Q: Here are a bacterial HRDC domain-containing protein and a nanobody designed against it.

Target: MLSGTGSSGHAPKASSRASAPEAVLDAAALALFERLRAHRMQVASREGVPPYVVASDRSLRDLALLRPRNRDQLLLAHGIGPAKADKYGAGLLEVIAAAG

Starting binder: QVQLQESGGGLVQAGGSLRLSCAASGRTEDILVMGWFRQAPGKEREFVAAIYLRIPREKYVDSVKGRFTISRDNSKNTVYLEMNSLKPEDTAVYYCGAVSPGGNSGGTNQPEFYWGQGTQVTVSS

Co-folded model of the target and the binder:
């Protein structure tokens, strides 16, 4: 499992205390993660909400690793509950399918 | 390739407890996440719980929080679902799922998803 790095001036990345060696996303997973972030920005802009309302970076990292192909598999990702899967899941699944 | 075998289902009275097991065999060393889904008659399959095998993280659907606990035994590649305070609405076929890194999906390294055959849990009132 990946542990991401993200930070702000007061709030360092969510966690640097992963209990396993921090796995580097391979090139394909990193590319998918960036495409998912781009998709999130488009959705967030269209709906007038902050990006994290659509999905957190941690959720998108899980999606890049798990590459779900349907709603059941999507629900295995961090931060993706039934409501978020129903509202944003189809778009996220389309991005994942196009990458692969 | 991974095979999943569930066990531990059965009939129990409301308020009772059961423990489900999901044993993974085959190429299990790289499994990323294992979890449980359930399907009641006439309903769509729903997520129940998941455990991440590389970090200490578990996830539950809201309706089972505080009643169900997912855990694992890495020495046996087995994941458990401890179900306490069971209710009639928990009645369903429970399916185990697993995700592993792919290495043989048509020449790509895409993750593979595996499902068990399911085990019946029936909670009588």

Where do they meet?

A: Around the target's helical residues D62, L65, L66, D72, Q73, L75 and L76, and neighbouring loops, including R67 to R69 and A77 to I80. Numbering is sequential along each chain, with no antibody scheme. All structures and binding outcomes here are computer predictions, not measurements.

Q: Does the P111A mutant, in the binder's CDR3, outperform the starting design?

A: No, it is predicted to underperform, so the start remains the running best. Proline rests against target L66 and R67, whereas alanine yields no reliable pose. Proline's contact or stiffness may matter.

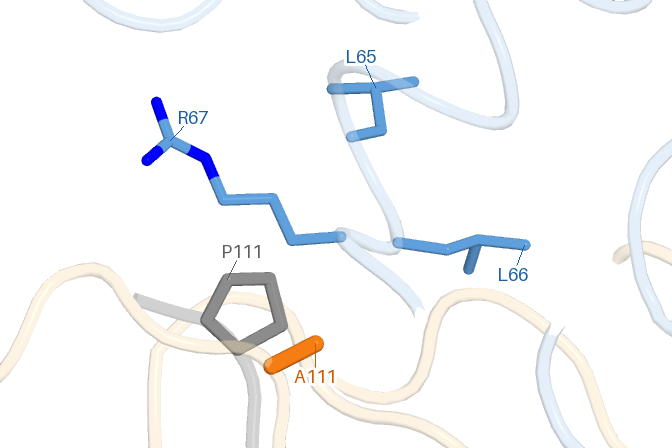
P111A near target L65, L66 and R67, with the old side chain gray, the new one orange and target residues blue. Throughout, dashed lines are the polar contacts of just the one model drawn; some don't hold up in repeat predictions, and the text doesn't count them.

Q: Which way does binding move with Y52W, in CDR2?

A: Upward, in the prediction, making this the running best. Tyrosine hydrogen-bonds to the backbone of target L76 and H78; tryptophan instead lies against D62. Binder I55 also reaches target E22, while binder L32 leaves L66. The new fit apparently outweighs the lost bonds.

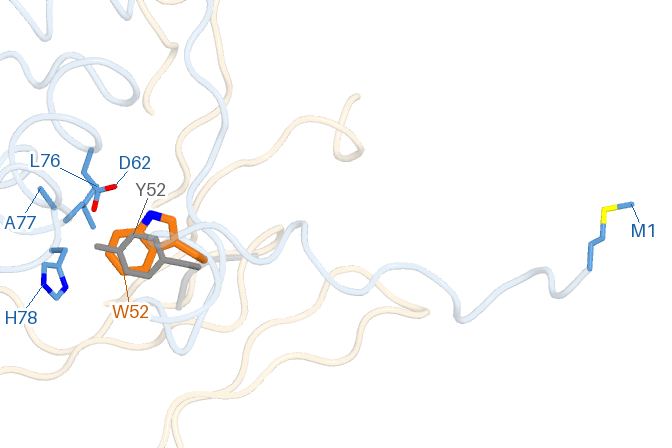
Y52W near target D62, L76 and H78.

Q: Does W52M make the binder less sticky?

A: No, it is predicted to be about equally sticky, and W52 stays. Methionine only grazes target D62, but binder L32 and R57 gain contact with target L66 and R58, perhaps compensating. An aromatic ring seems dispensable here.

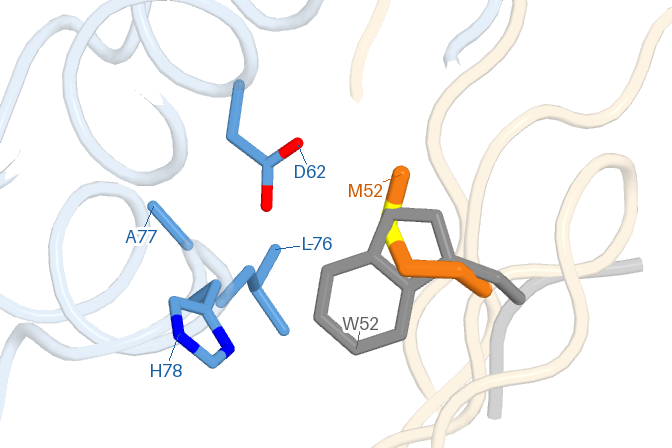
W52M near target D62, L76 and H78.

Q: Does G106F, in CDR3, make it stick better?

A: No, predicted binding stays roughly level, so it is not kept. Neither residue touches the target steadily, leaving the ring no evident partner. Binder I55 loses target E22.

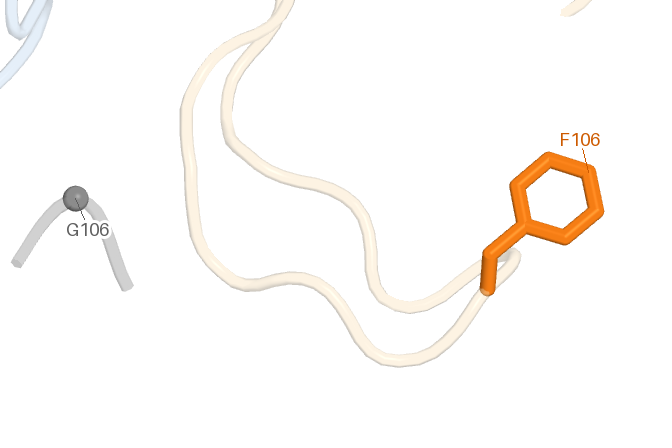
G106F, with the old binder overlaid on the new pose and no target residue close enough to draw.

Q: Would L32I in CDR1, with R57Y in CDR2, be a gain or a loss?

A: A large predicted loss, and both are dropped. Either residue at 32 touches target L65. Binder R57 forms a salt bridge with target D62, despite positive R58 nearby; tyrosine merely leans on R58 and H78. Losing the charge pair is a plausible cause, though the mutations are not separated.

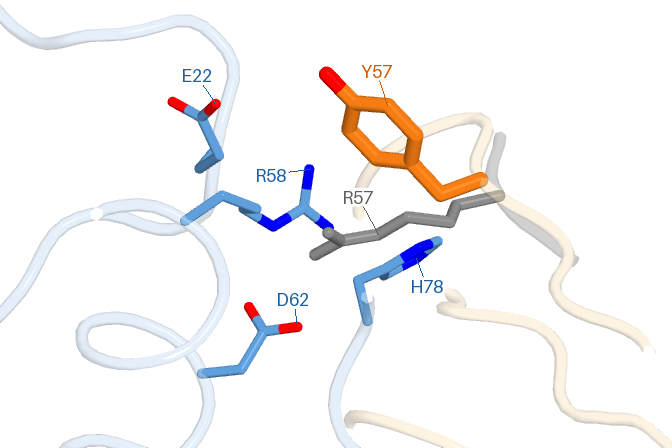
R57Y near target R58, D62 and H78.

Q: Could L32M, with F113W in CDR3, cost some grip?

A: Yes, the modelled grip loosens, so neither is kept. Methionine retains target L65. Tryptophan keeps phenylalanine's contacts with target Q73 and L76, adds L66 and P68, and hydrogen-bonds to the L66 backbone. These richer contacts do not explain the decline.

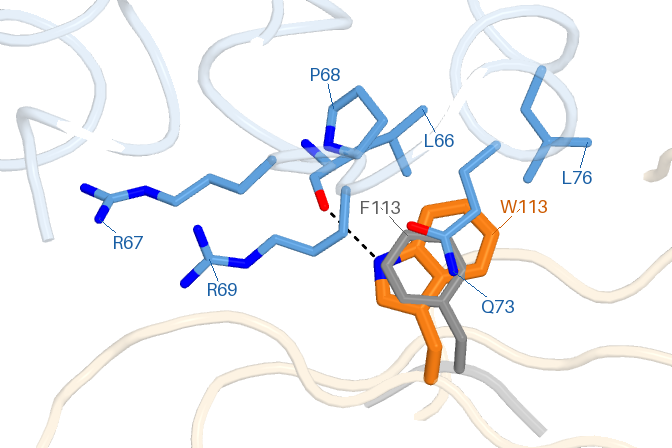
F113W near target L66, P68, Q73 and L76.

Q: Does R57L with K59Y, both in CDR2, outperform the running best?

A: No, it is predicted to do far worse and is discarded. Gone are R57's bridge to target D62 and K59's hydrogen bonds to the backbone of target L75, A77 and I80; no dependable pose emerges. Lysine's ammonium group suits backbone carbonyls at a helix end, though either mutation could be responsible.

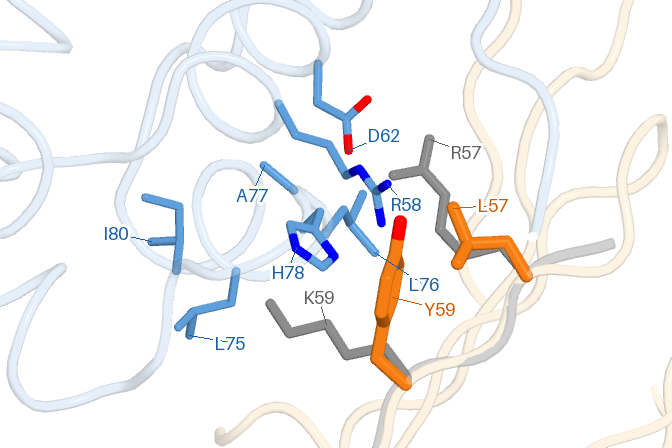
K59Y and R57L overlaid on the earlier pose, near target D62, L75, A77 and I80.

Q: Which way does binding go with L53A in CDR2 and P111R?

A: Upward, by prediction, and both join the running best. Position 53 has no steady contact either way. Arginine keeps proline's contacts with target L66 and R67, despite R67's like charge, and hydrogen-bonds to the L65 backbone and, through its own backbone, to R69. These bonds may help, although L53A could contribute. Binder V33 gains target L66, while framework R45 loses its salt bridge to D72 and F113 leaves L76.

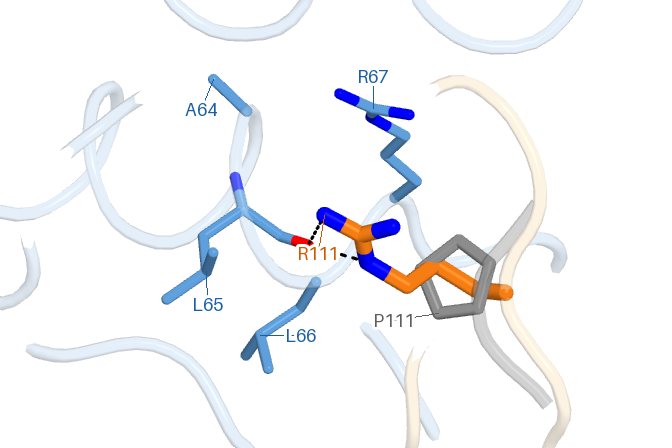
P111R near target L65, L66 and R67.

Q: Is the I55V mutant, in CDR2, less sticky?

A: No, about equally sticky in the model, so I55 stays. The shorter valine keeps target P21 and gives up E22, suggesting that contact matters little.

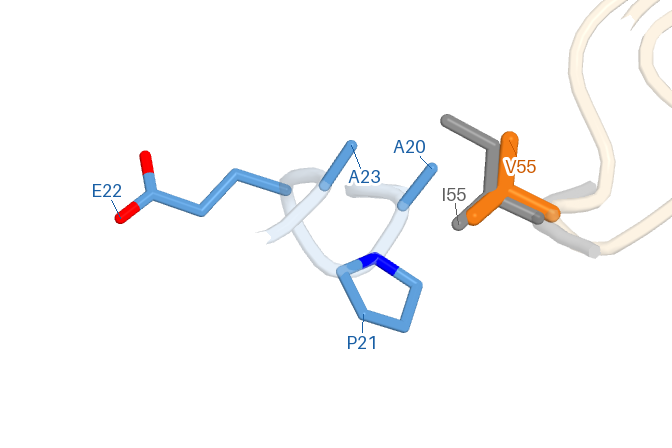
I55V near target P21 and E22.

Q: Does L32V with I55W improve binding?

A: No, predicted binding is far worse, and both are dropped. Valine hardly reaches target L66, where leucine sits, and tryptophan trades P21 and E22 for A23. Either change in fit could hurt, even though binder R45 regains target D72.

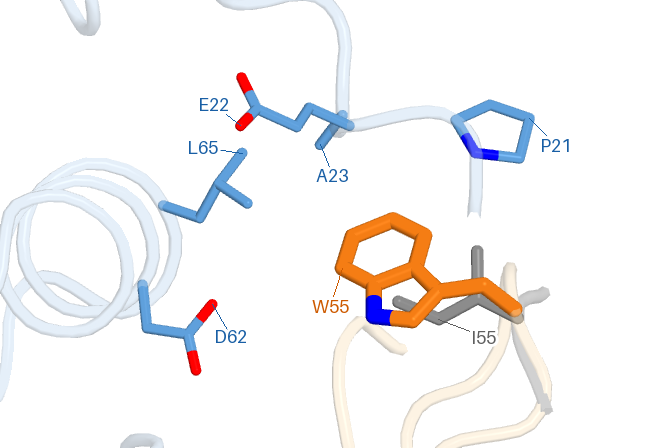
I55W near target P21, E22 and A23.

Q: Would R111Y be a gain or a loss?

A: A large predicted loss, so R111 stays. Tyrosine touches only target R67, giving up the L66 contact and the hydrogen bonds to L65 and R69. Removing a like charge beside R67 evidently cannot repay that.

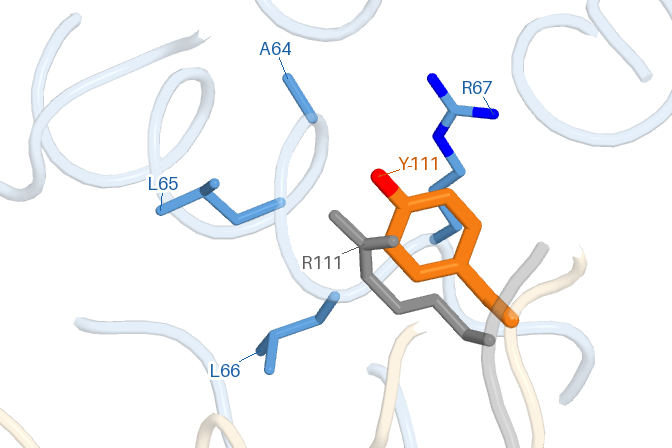
R111Y near target L65, L66 and R67.

Q: Could M34V in CDR1, with T108P in CDR3, cost some grip?

A: No, the predicted grip tightens, and this becomes the running best. Position 34 makes no steady contact either way. T108's backbone bond to target R67 gives way to proline resting on A28, and binder N109 loses its backbone bond to R67 too. Binder R45 recovers its D72 bridge and F113 meets target R69. Proline may stiffen the loop, but the credit cannot be divided.

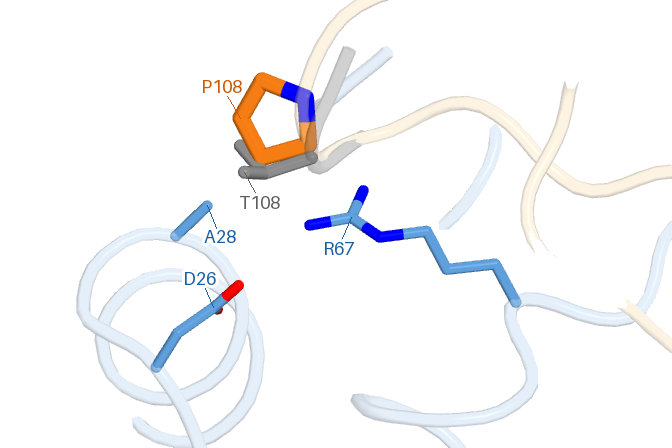
T108P near target D26, A28 and R67.

Q: Does V99K with P101R, both in CDR3, outperform the running best?

A: Yes, in the prediction, and both carry forward. Lysine keeps valine's contact with target L66 and adds hydrogen bonds to Q73 and the backbone of L66 and R67. Arginine only brushes target D26 and L65, where proline had no steady contact, so lysine looks the likelier contributor, without being isolated. Framework W115 gains target D72, while the contacts of K59 against A77, P108 against A28 and F113 against R69 lapse.

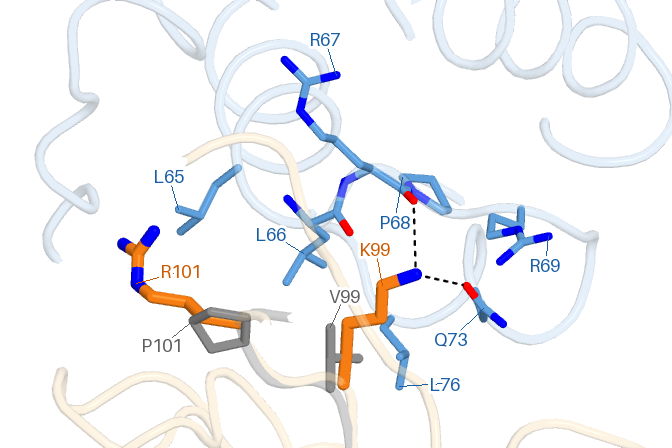
V99K and P101R near target L65, L66, R67 and Q73.

Q: Which way does binding move with A50M and K59L, in CDR2?

A: Sharply downward, by prediction, so neither stays. A50 skims target L76, and K59 bonds to the L75, A77 and I80 backbone; the mutant finds no convincing pose. Leucine cannot donate those bonds, and methionine may crowd L76.

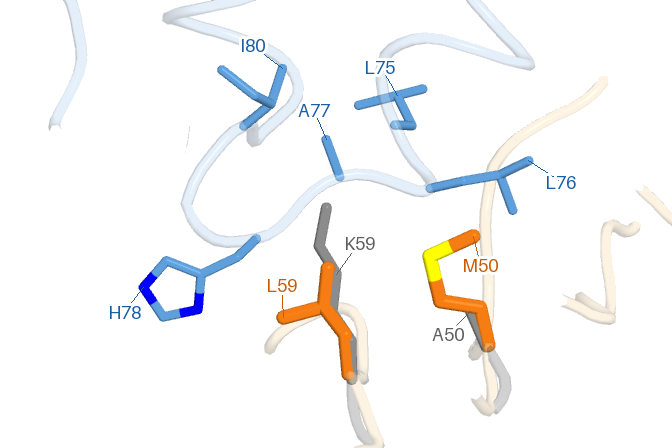
K59L and A50M overlaid on the earlier pose, near target L75, L76, A77 and I80.

Q: Does R57S with F113Y make the binder less sticky?

A: Yes, far less in the model, and both are dropped. Serine hydrogen-bonds to target R58, replacing arginine's links to D62 and the P21 backbone. Tyrosine keeps target Q73 and adds a bond to the L66 backbone. The pose moves, binder L32 and V33 leave L66, and R45 loses D72. The missing arginine is again a suspect.

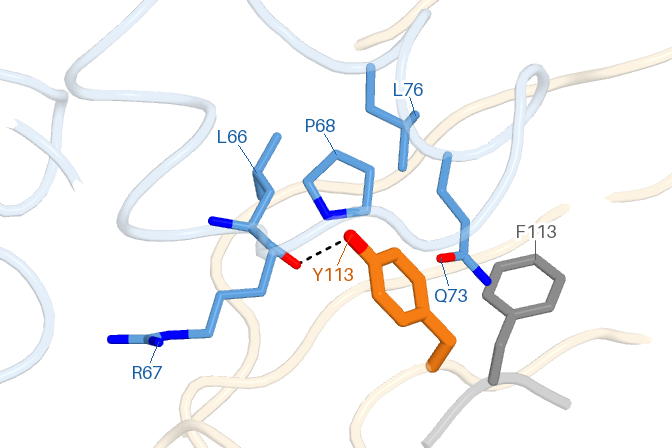
F113Y near target L66 and Q73.

Q: Does F113T make it stick better?

A: No, predicted binding worsens, so F113 stays. Threonine hydrogen-bonds to target Q73 instead of lying against it. Binder K99 shifts its packing from L66 to Q73 and W115 leaves D72, though P108 regains A28. Phenylalanine may help position its neighbours.

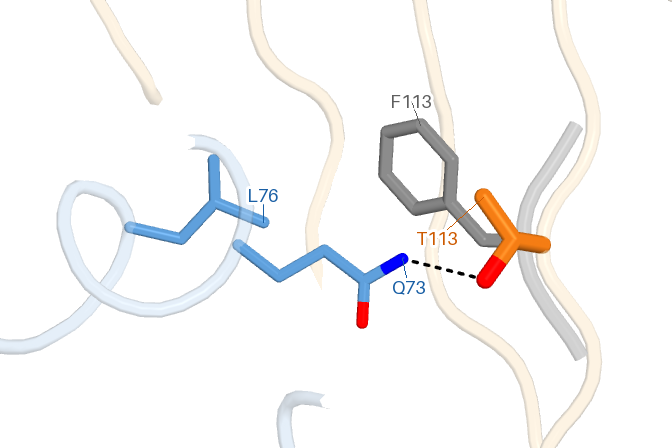
F113T near target Q73 and L76.

Q: Would L32R with K59R be a gain or a loss?

A: A large predicted loss, and neither is kept. R59 preserves lysine's backbone bonds and also touches target A77, while R32 swaps nonpolar contact with L66 for a bond to the L65 backbone. The pose shifts, parting binder N109 from target R67 and breaking R111's bond to L65. Placing a charge by those leucines may be the problem, but R59 is not cleared.

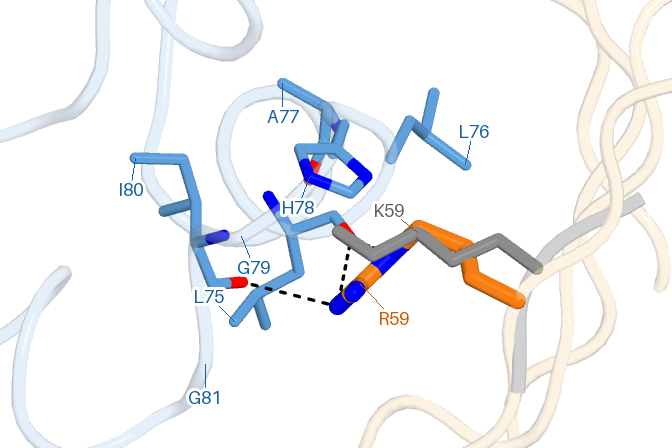
K59R near target L75, A77 and I80.

Q: Which design is best overall?

A: The one carrying M34V, Y52W, L53A, V99K, P101R, T108P and P111R. It is predicted to bind far better than the start, with a confidently modelled interface.

Its sequence: QVQLQESGGGLVQAGGSLRLSCAASGRTEDILVVGWFRQAPGKEREFVAAIWARIPREKYVDSVKGRFTISRDNSKNTVYLEMNSLKPEDTAVYYCGAKSRGGNSGGPNQREFYWGQGTQVTVSS

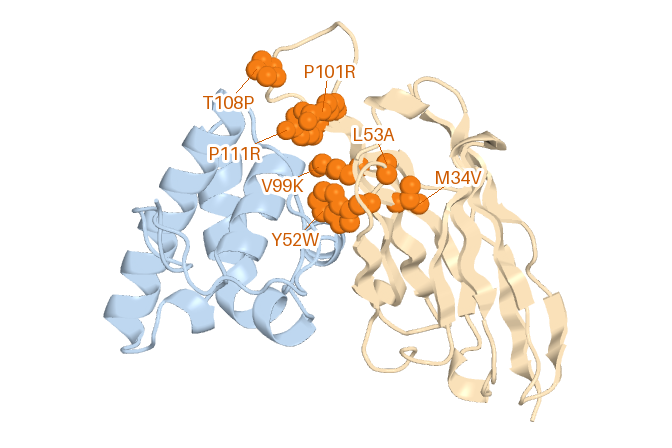
The final complex, with the target pale blue, the binder pale orange and side chains differing from the start as orange spheres.

Q: What does this target want from a binder?

A: The predictions favor long, positive side chains that reach its backbone: binder K59 at target L75, A77 and I80, and K99 and R111 along L65 to R67. Binder R57 and R45 pair with target D62 and D72.

They also favor nonpolar cover for the target's leucines, from binder L32, V33, F37, F47 and W52, with F113 against Q73. Methionine serves about as well at 52, as does valine at 55.

They disfavor alanine or tyrosine at 111 and threonine at 113. Every mutant replacing L32, R57 or K59 also fares worse, though always with two mutations at once. Extra contacts or hydrogen bonds alone do not ensure better predicted binding.